A glutamate sits among the methionines, tyrosines and leucines of this site, a negative charge with a good deal of greasy company. It belongs to our target, a transglycosylase SLT domain-containing protein, and we are going to compare variants of an 80-residue minibinder against it. Every structure and every change in binding here is a computer prediction, not an experimental observation.

Here is the target: MKLAWGKKVDRAFRDKVFAICDGFKWNRETHASWLMSCMAFESGETFSPSVRNAAGSGATGIIQFMPSTAKGLGTSTAELAAMSAVDQLDYVQKYFRPYASRIGTLSDMYMAILMPKFVGQPEDSVLFLDPKISYRQNAGLDANRDGKITKAEAASKVRAKFDKGMLDRFALEL

And here is the starting binder: QTFLDKLPGFSLLYNDGGKPYLVAVYFKKKKDAKKFEKYMEKLLEKNKDNPLPFKELIKKAKEYVKKKGLEVVEFRYEPF

Predicted complex (target, then binder):
């Protein structure tokens, strides 16, 4: 089987990703590469446990844990940043546990990180809570098209990471 | 552990003339989400001709949350 981004991480990391898949009864051949691609997207392809969000939100690590999320998992972003990437995967597993049975697509896995309310929802689901605000940001255009993000549209960014991660220089044949 | 998928929230695609940003804010109470939405709509309308830089928008949004005592569970934002 081919693991997206598998060349960017060591064997201990890959083995833990597969163990997470097994624990959730996820298909290793699909979900492992989806999870790797989400982590690549969130970490800027570094897989660093300490990488910080560029916008200054305090988001940290391989799935960009928010400080409030870290606290709810019994840790902190400072503690997460000090862990090895492999140890941080224990918290990735804890984070995904409430959603795991509803994750059947790459977009579901990304929504668990971005907007968990949309895990298991249709691909054309609109992520905006208020189209009027989005319309005003895009005044003079079709606001529903310009200011509207569907689940599929948001997931296209992670799909691009999946496609890149499947290139021979990043993917690992197992 | 708080399950974000069951919380009322606010989301916004924001472009200050540079790159777009996605904002997702989750609240304990639906009324707090509605108050925040109303504030954000007013803020965006006030600045429609000269959009605030993204960092300033976030600063004002967080100041409003603090000033009004809104119960925010998570305030997430990222480049889109």
């Amino acid at each position: 089987m081919k693991l997206a981004w598998g060349k960017k991480v060591d064997r201990a990391f890959r083995d833990k990703v597969f163990a997470i898949c097994d624990g959730f009864k996820w298909n290793r051949e699909t979900h492992a590469s989806w999870l790797m691609s989400c982590m690549a997207f969130e970490s800027g392809e570094t897989f660093s446990p300490s990488v910080r969000n560029a916008a200054g939100s305090g988001a940290t690590g391989i799935i960009q844990f928010m400080p409030s999320t870290a606290k709810g998992l019994g840790t902190s972003t400072a503690e997460l940043a000090a862990m090895s990437a492999v140890d941080q995967l224990d918290y990735v597993q804890k984070y995904f546990r409430p959603y795991a049975s509803r994750i059947g697509t790459l977009s579901d896995m990304y929504m668990a990180i971005l907007m968990p309310k949309f895990v298991g929802q249709p691909e054309d689901s609109v992520l905006f809570l208020d189209p009027k605000i989005s319309y005003r940001q895009n005044a003079g255009l079709d606001a529903n098209r310009d200011g509207k993000i569907t689940k599929a549209e948001a997931a296209s960014k992670v799909r691009a990471k999946f496609d890149k991660g499947m290139l021979d220089r990043f993917a690992l044949e197992l | 552990q708080t399950f974000l998928d069951k919380l009322p929230g606010f989301s916004l695609l924001y472009n200050d003339g540079g790159k777009p940003y996605l904002v997702a804010v989750y609240f304990k109470k639906k009324k707090d989400a509605k108050k925040f939405e109303k504030y954000m709509e007013k803020l965006l309308e006030k600045n429609k001709d000269n959009p605030l830089p993204f960092k300033e928008l976030i600063k004002k949004a967080k100041e409003y949350v603090k000033k009004k005592g809104l119960e925010v569970v998570e305030f997430r934002y990222e480049p889109f």

The binder's N-terminal loop lies against target P98, Y99 and P116, its first two strands meet L114, F128 and Q137, and its third strand runs past M66, A55 and that glutamate, E42. At each step we compare a variant with the best design so far, the parent sequence.

We begin with R76→Y. This arginine, on the binder's third strand, forms a salt bridge with target E42 and rests against M66 and I113. Predicted binding is far weaker, so the arginine stays. The variant cannot be placed on the target with confidence, which leaves no new contacts to inspect. Presumably a neutral, rigid ring cannot replace a long, positive side chain opposite a glutamate.

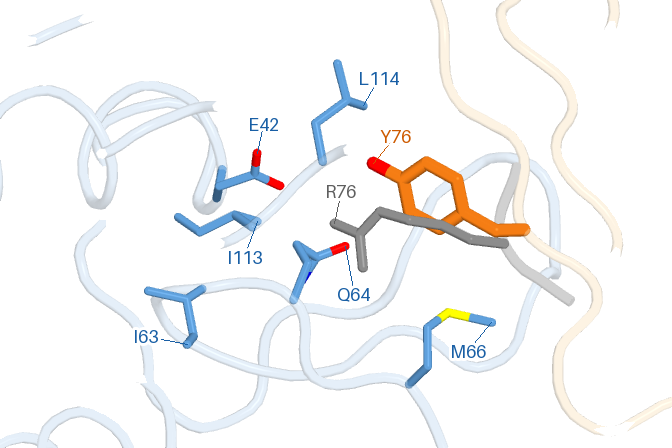
R76→Y, with the old side chain in gray, the new one in orange, and target residues including E42, M66 and I113 in blue. Dashes in these pictures mark polar contacts in a single prediction; a bond that most other predictions lack is treated as absent in the text.

Now take F3→P, in the N-terminal loop, where the phenylalanine leans on target P98. Predicted affinity is higher, and this becomes the parent sequence. The proline touches both P98 and Y99, and the backbone of binder L4 gains a hydrogen bond to target Y99. Proline restricts the backbone, and it may hold the loop in a shape that suits this surface.

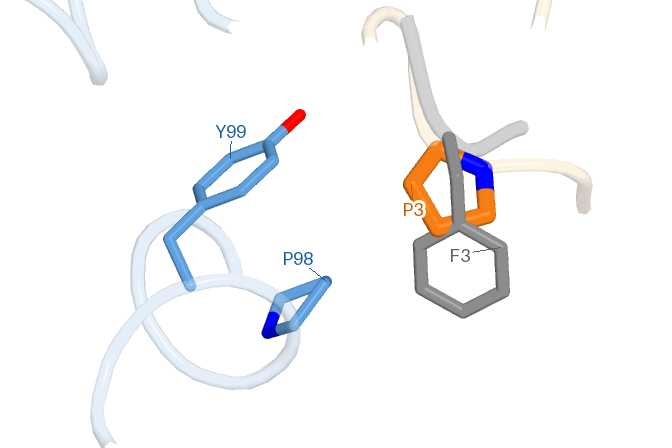
F3→P beside target P98 and Y99.

At the other end of the chain we have F80→I. The phenylalanine touches target A154, while its backbone hydrogen-bonds to K157. Predicted binding comes out weaker, and we keep F80. Isoleucine preserves the backbone bond but loses A154, despite new contacts elsewhere with target L129 and M115. The shorter, branched side chain probably lacks the ring's reach.

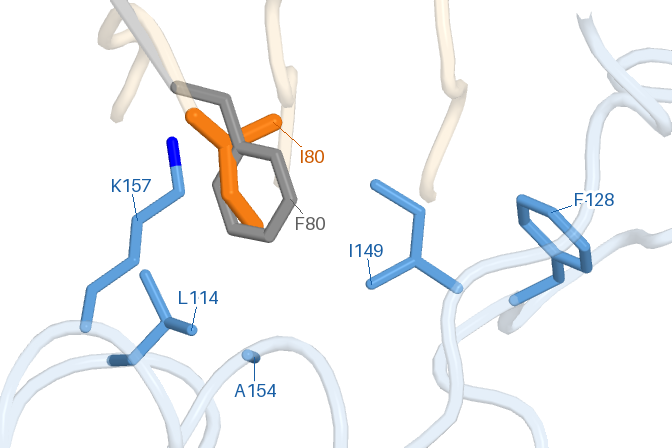
F80→I among target L114, F128, I149, A154 and K157.

The next step is Q1→F + L22→M. Binder Q1 only grazes target G72, and L22, on the second strand, sits against target L114 and F128. Together they give stronger predicted binding, and both are carried forward. F1 settles against target T69, L73, Y95 and P98 and makes a backbone-to-backbone hydrogen bond with G72, while M22 keeps the L114 contact. A ring covering that largely hydrophobic patch is a tempting explanation, but neither mutation is tested alone.

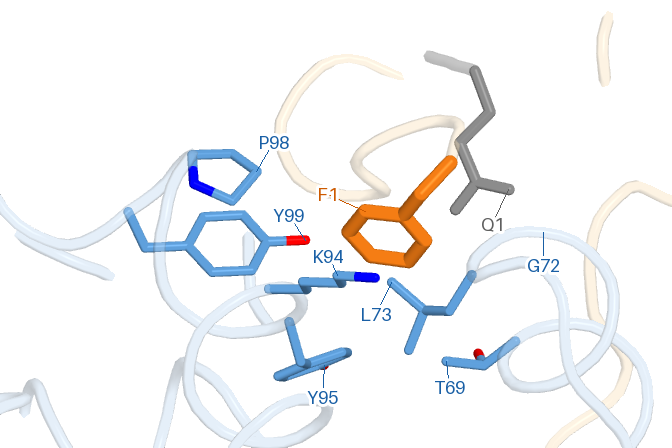
Q1→F with target T69, G72, L73, Y95 and P98.

What about D5→Y? The binder's aspartate lies against target Y99 and P116 and pairs its charge with R102. Predicted affinity is far lower, and the mutation is dropped. No reliable bound arrangement emerges, so we can only infer that losing the charge, adding bulk, or both upset this loop.

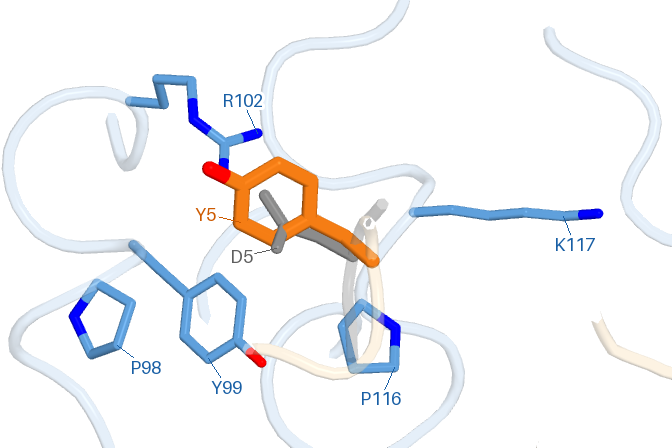
D5→Y near target Y99, R102, P116 and K117.

On the second strand comes A24→N, at an alanine with no consistent target contact. Here predicted binding is stronger, and N24 joins the parent sequence. The asparagine hydrogen-bonds to the backbone of target L114. Farther off, binder L13 meets target S134, binder N15 bonds to N138, and binder E41 forms a salt bridge with K132. A small amide seems to bridge a gap without crowding its neighbours.

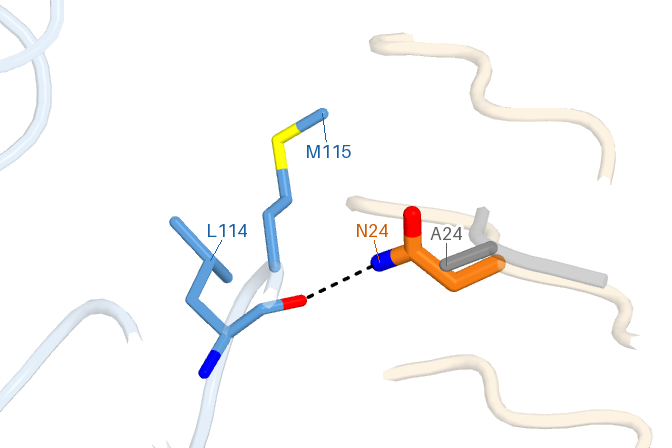
A24→N next to target L114 and M115.

We stay there for N24→W, replacing the amide that bonds to the target's L114 backbone. The result is lower predicted affinity, so asparagine remains. Tryptophan also bonds to that backbone and adds contact with L114 and F128, but the binder shifts, and its L13 loses backbone hydrogen bonds to target S134 and N138. The large ring apparently makes room for itself at the first strand's expense.

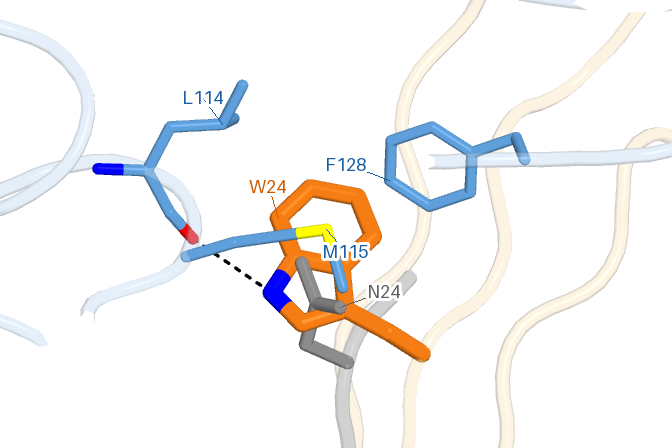
N24→W with target L114, M115 and F128.

Over on the first strand is N15→E. This asparagine touches target Q137, bonds to it through the backbone, and also hydrogen-bonds to N138. Predicted binding is weaker, and the parent sequence stands. Glutamate has a backbone bond with Q137 but none to N138, and binder L13 lets go of target S134. One likely reason is that an amide can donate a hydrogen bond, whereas a carboxylate can only accept.

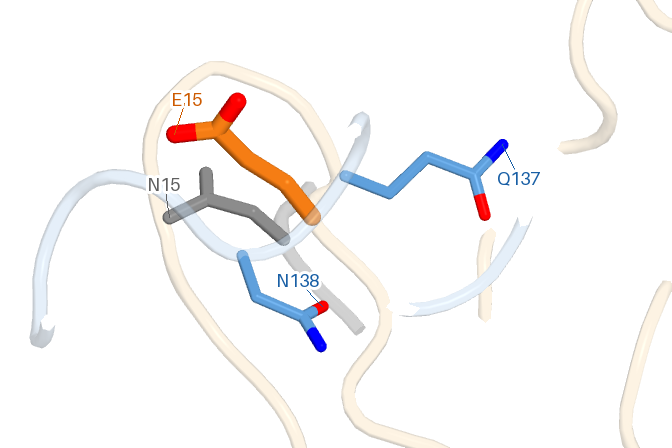
N15→E facing target Q137 and N138.

Now consider D5→Q + E78→N. Binder D5 has its salt bridge to target R102, while E78 sits near the like charge of target E42. The pair makes predicted affinity much lower, and neither is kept. Q5 still touches Y99 and P116 but offers R102 only a neutral hydrogen bond, and N78 bonds to target N53. A need for negative charge at position 5 would fit the tyrosine result too, though the mutation at 78 may contribute.

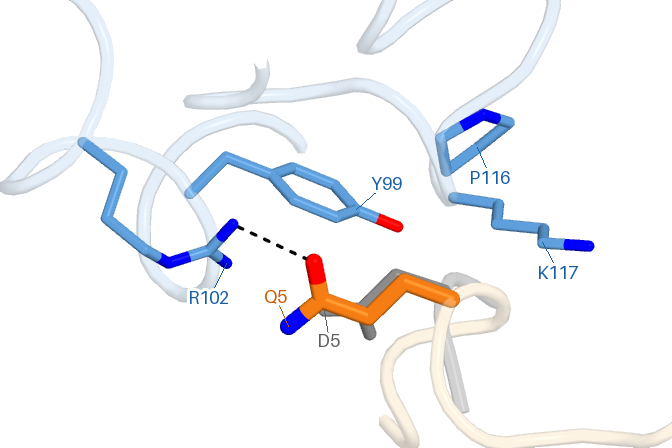
D5→Q with target Y99, R102, P116 and K117.

Our next pair is Y14→L + Y26→H. Binder Y14 rests on target Q137, and Y26 just brushes L114, M115 and P116. With weaker predicted binding, both tyrosines stay. L14 makes a backbone hydrogen bond to target N138, H26 finds no lasting partner, and binder L13 and N15 lose backbone bonds to target S134 and Q137. The rings may help seat the sheet, but we cannot separate their effects.

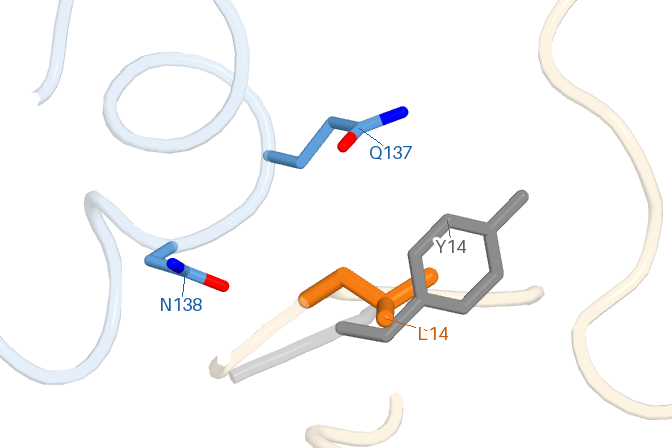
Y14→L beside target Q137 and N138.

Y77→F removes just a hydroxyl. The tyrosine lies along target A55, G56 and S57, bonds to the G56 backbone, and uses its own backbone to bond with N53 and S57. Predicted affinity is essentially unchanged, and the parent sequence keeps Y77. Phenylalanine covers the same loop and holds the S57 bond while losing those to G56 and N53. That suggests the ring matters more than its hydroxyl.

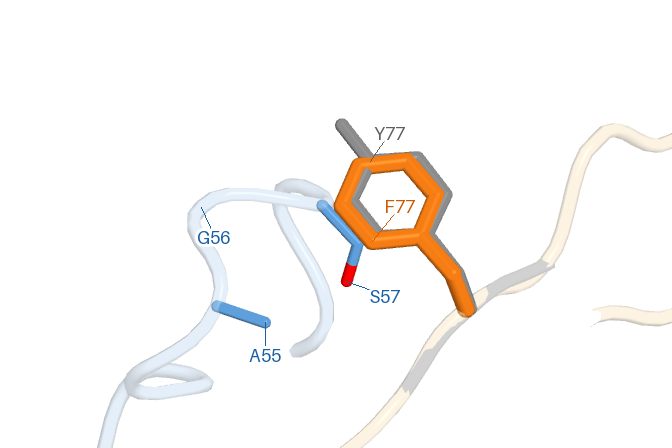
Y77→F along target A55, G56 and S57.

Then we have F1→E + E78→Y. Binder F1 covers target T69, L73, Y95 and P98, and E78 is still close to target E42. Predicted binding is much weaker, and we discard both mutations. E1 has no stable contact, and binder P3 and L4 lose their hold on target Y99. Y78 does touch target L114 and bonds to the backbones of I113 and L114. Stripping the ring from its patch could explain the loss, though both variants that replace E78 fare badly, so that position may matter too.

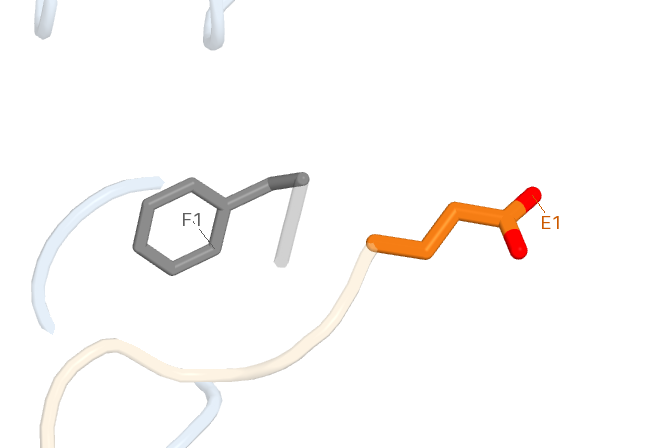
F1→E, with the old binder laid onto the new pose and no target residue close enough to be drawn.

In L4→F + Y77→Q, the leucine touches target P116 and bonds through its backbone to Y99, while the tyrosine covers the target's A55 to S57 loop. Predicted affinity is lower, leaving the parent sequence as it is. F4 keeps the leucine's contacts and adds Y95, but Q77 touches only S57, and the salt bridge from binder R76 to target E42 disappears. Losing the ring at 77 plausibly loosens the third strand, although F4 could share the responsibility.

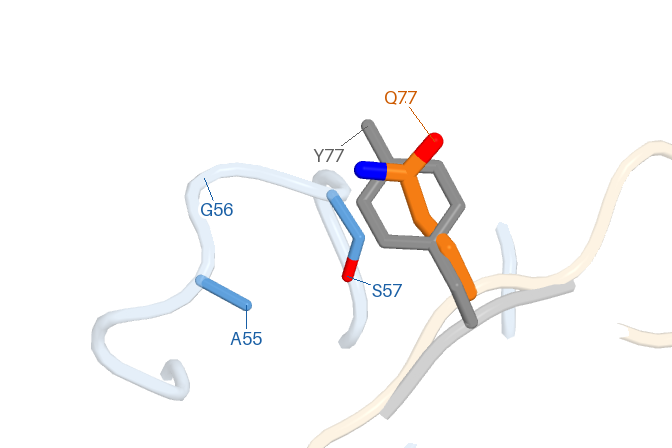
Y77→Q with target A55, G56 and S57.

We return to the N-terminal loop for P3→I, where proline contacts target P98 and Y99. This gives far weaker predicted binding, so proline is retained. Isoleucine reaches only P98, and the backbone bonds from binder F1 to target G72 and from binder L4 to target Y99 are gone. Phenylalanine here also lacks that Y99 bond, which points to backbone shape rather than hydrophobicity alone.

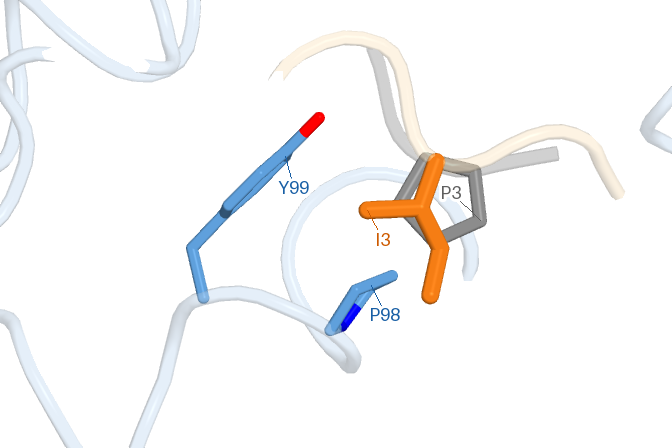
P3→I against target P98 and Y99.

Next is E74→I, on the third strand. The glutamate lies against target M66 and S68 and hydrogen-bonds to S68 and T69, including the T69 backbone. Predicted affinity is lower, and E74 stays. Isoleucine keeps only the M66 contact. Its side chain cannot accept hydrogen bonds, which probably accounts for the difference.

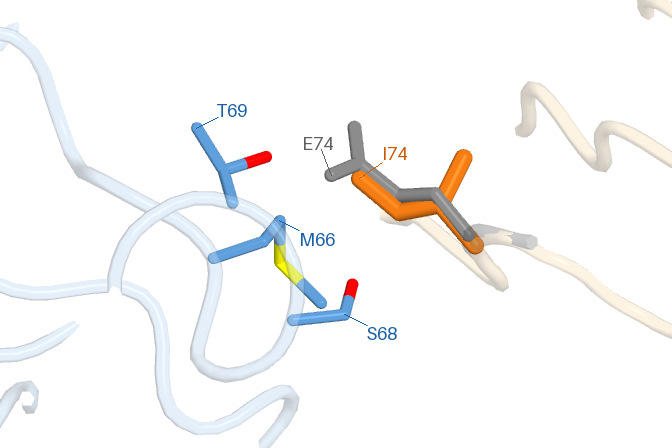
E74→I near target M66, S68 and T69.

E74→D shortens that same glutamate, with its bonds to target S68 and T69, by one carbon. Predicted binding is far weaker, and again we keep E74. Aspartate still bonds to both residues but loses M66 and the T69 backbone, and binder R76 loses its salt bridge to target E42. Perhaps the shorter acid pulls the strand out of place to reach its partners. Isoleucine would exert no such pull, which could be why it costs less.

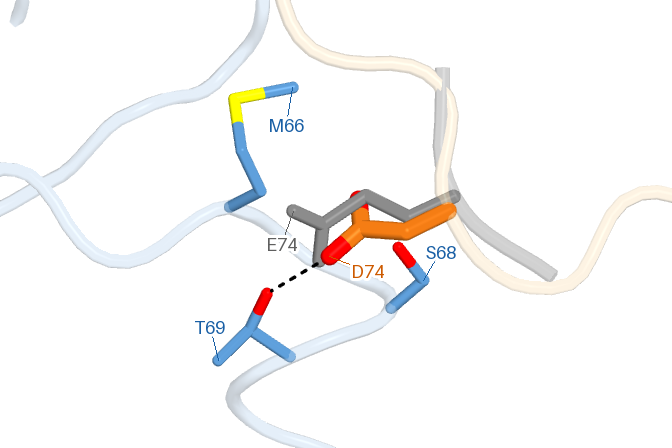
E74→D near target M66, S68 and T69.

At the C-terminus we have F80→W. In this parent sequence, the phenylalanine touches target Y110, L114, A154 and K157. Predicted affinity stays about level, and F80 remains. Tryptophan keeps L114, A154 and K157 and hydrogen-bonds to Y110. Set beside the isoleucine result, this suggests a spot that suits an aromatic ring and has room for a larger one.

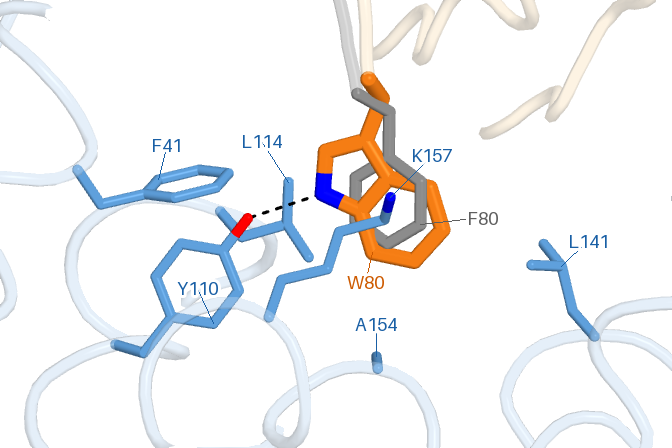
F80→W among target Y110, L114, A154 and K157.

Now take Y77→W + F80→D. Binder Y77 covers target A55, G56 and S57, and F80 sits among Y110, L114, A154 and K157. Predicted binding is much weaker, and neither mutation is adopted. W77 touches only S57, D80 moves over to target N53, A55 and S57, and binder R76 parts from target E42. A carboxylate is probably a poor match for the phenylalanine's niche, but tryptophan may also be too large at 77.

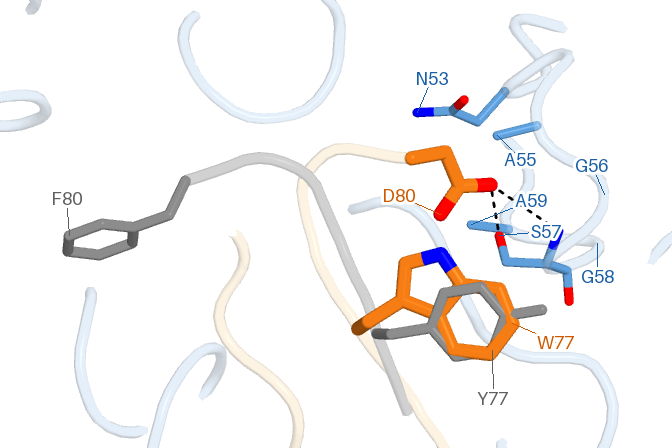
F80→D and Y77→W, with the old binder laid onto the new pose, near target N53, A55, G56 and S57.

The best design of the series carries Q1→F + F3→P + L22→M + A24→N. Its predicted binding is far stronger than that of the starting binder, and its interface is modelled with confidence.

Here is its sequence: FTPLDKLPGFSLLYNDGGKPYMVNVYFKKKKDAKKFEKYMEKLLEKNKDNPLPFKELIKKAKEYVKKKGLEVVEFRYEPF

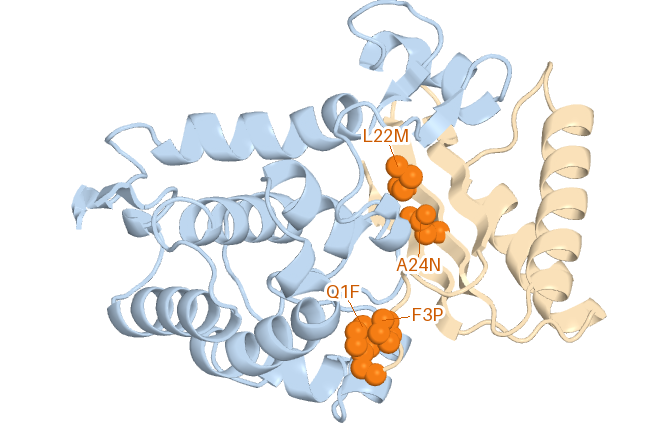
The whole final complex, with the target in pale blue, the binder in pale orange, and side chains that differ from the start as orange spheres.

So what does this target want from a binder? The predictions favor complementary charges, with binder R76 opposite target E42 and binder D5 opposite target R102, and a full-length glutamate at 74 to reach target M66, S68 and T69. They favor proline at 3 to shape the loop, and asparagines at 15 and 24 to bond with target N138 and the L114 backbone. They also favor aromatic rings: tyrosine or phenylalanine at 77, phenylalanine or tryptophan at 80, and probably phenylalanine at 1, which enters together with M22 and is never changed alone.

The things to avoid, by the same predictions, are replacing the charged partners at 5 and 76, shortening or removing the acid at 74, bulk at 24, isoleucine at 3 or 80, and an acid at 15 or, on the evidence of paired mutations, at either end of the chain. Binder E78 looks uncomfortable beside target E42, yet neither paired mutation that removes it raises predicted affinity. Wherever a side chain gains a contact, check that the neighbouring backbone bonds and the salt bridge to E42 survive.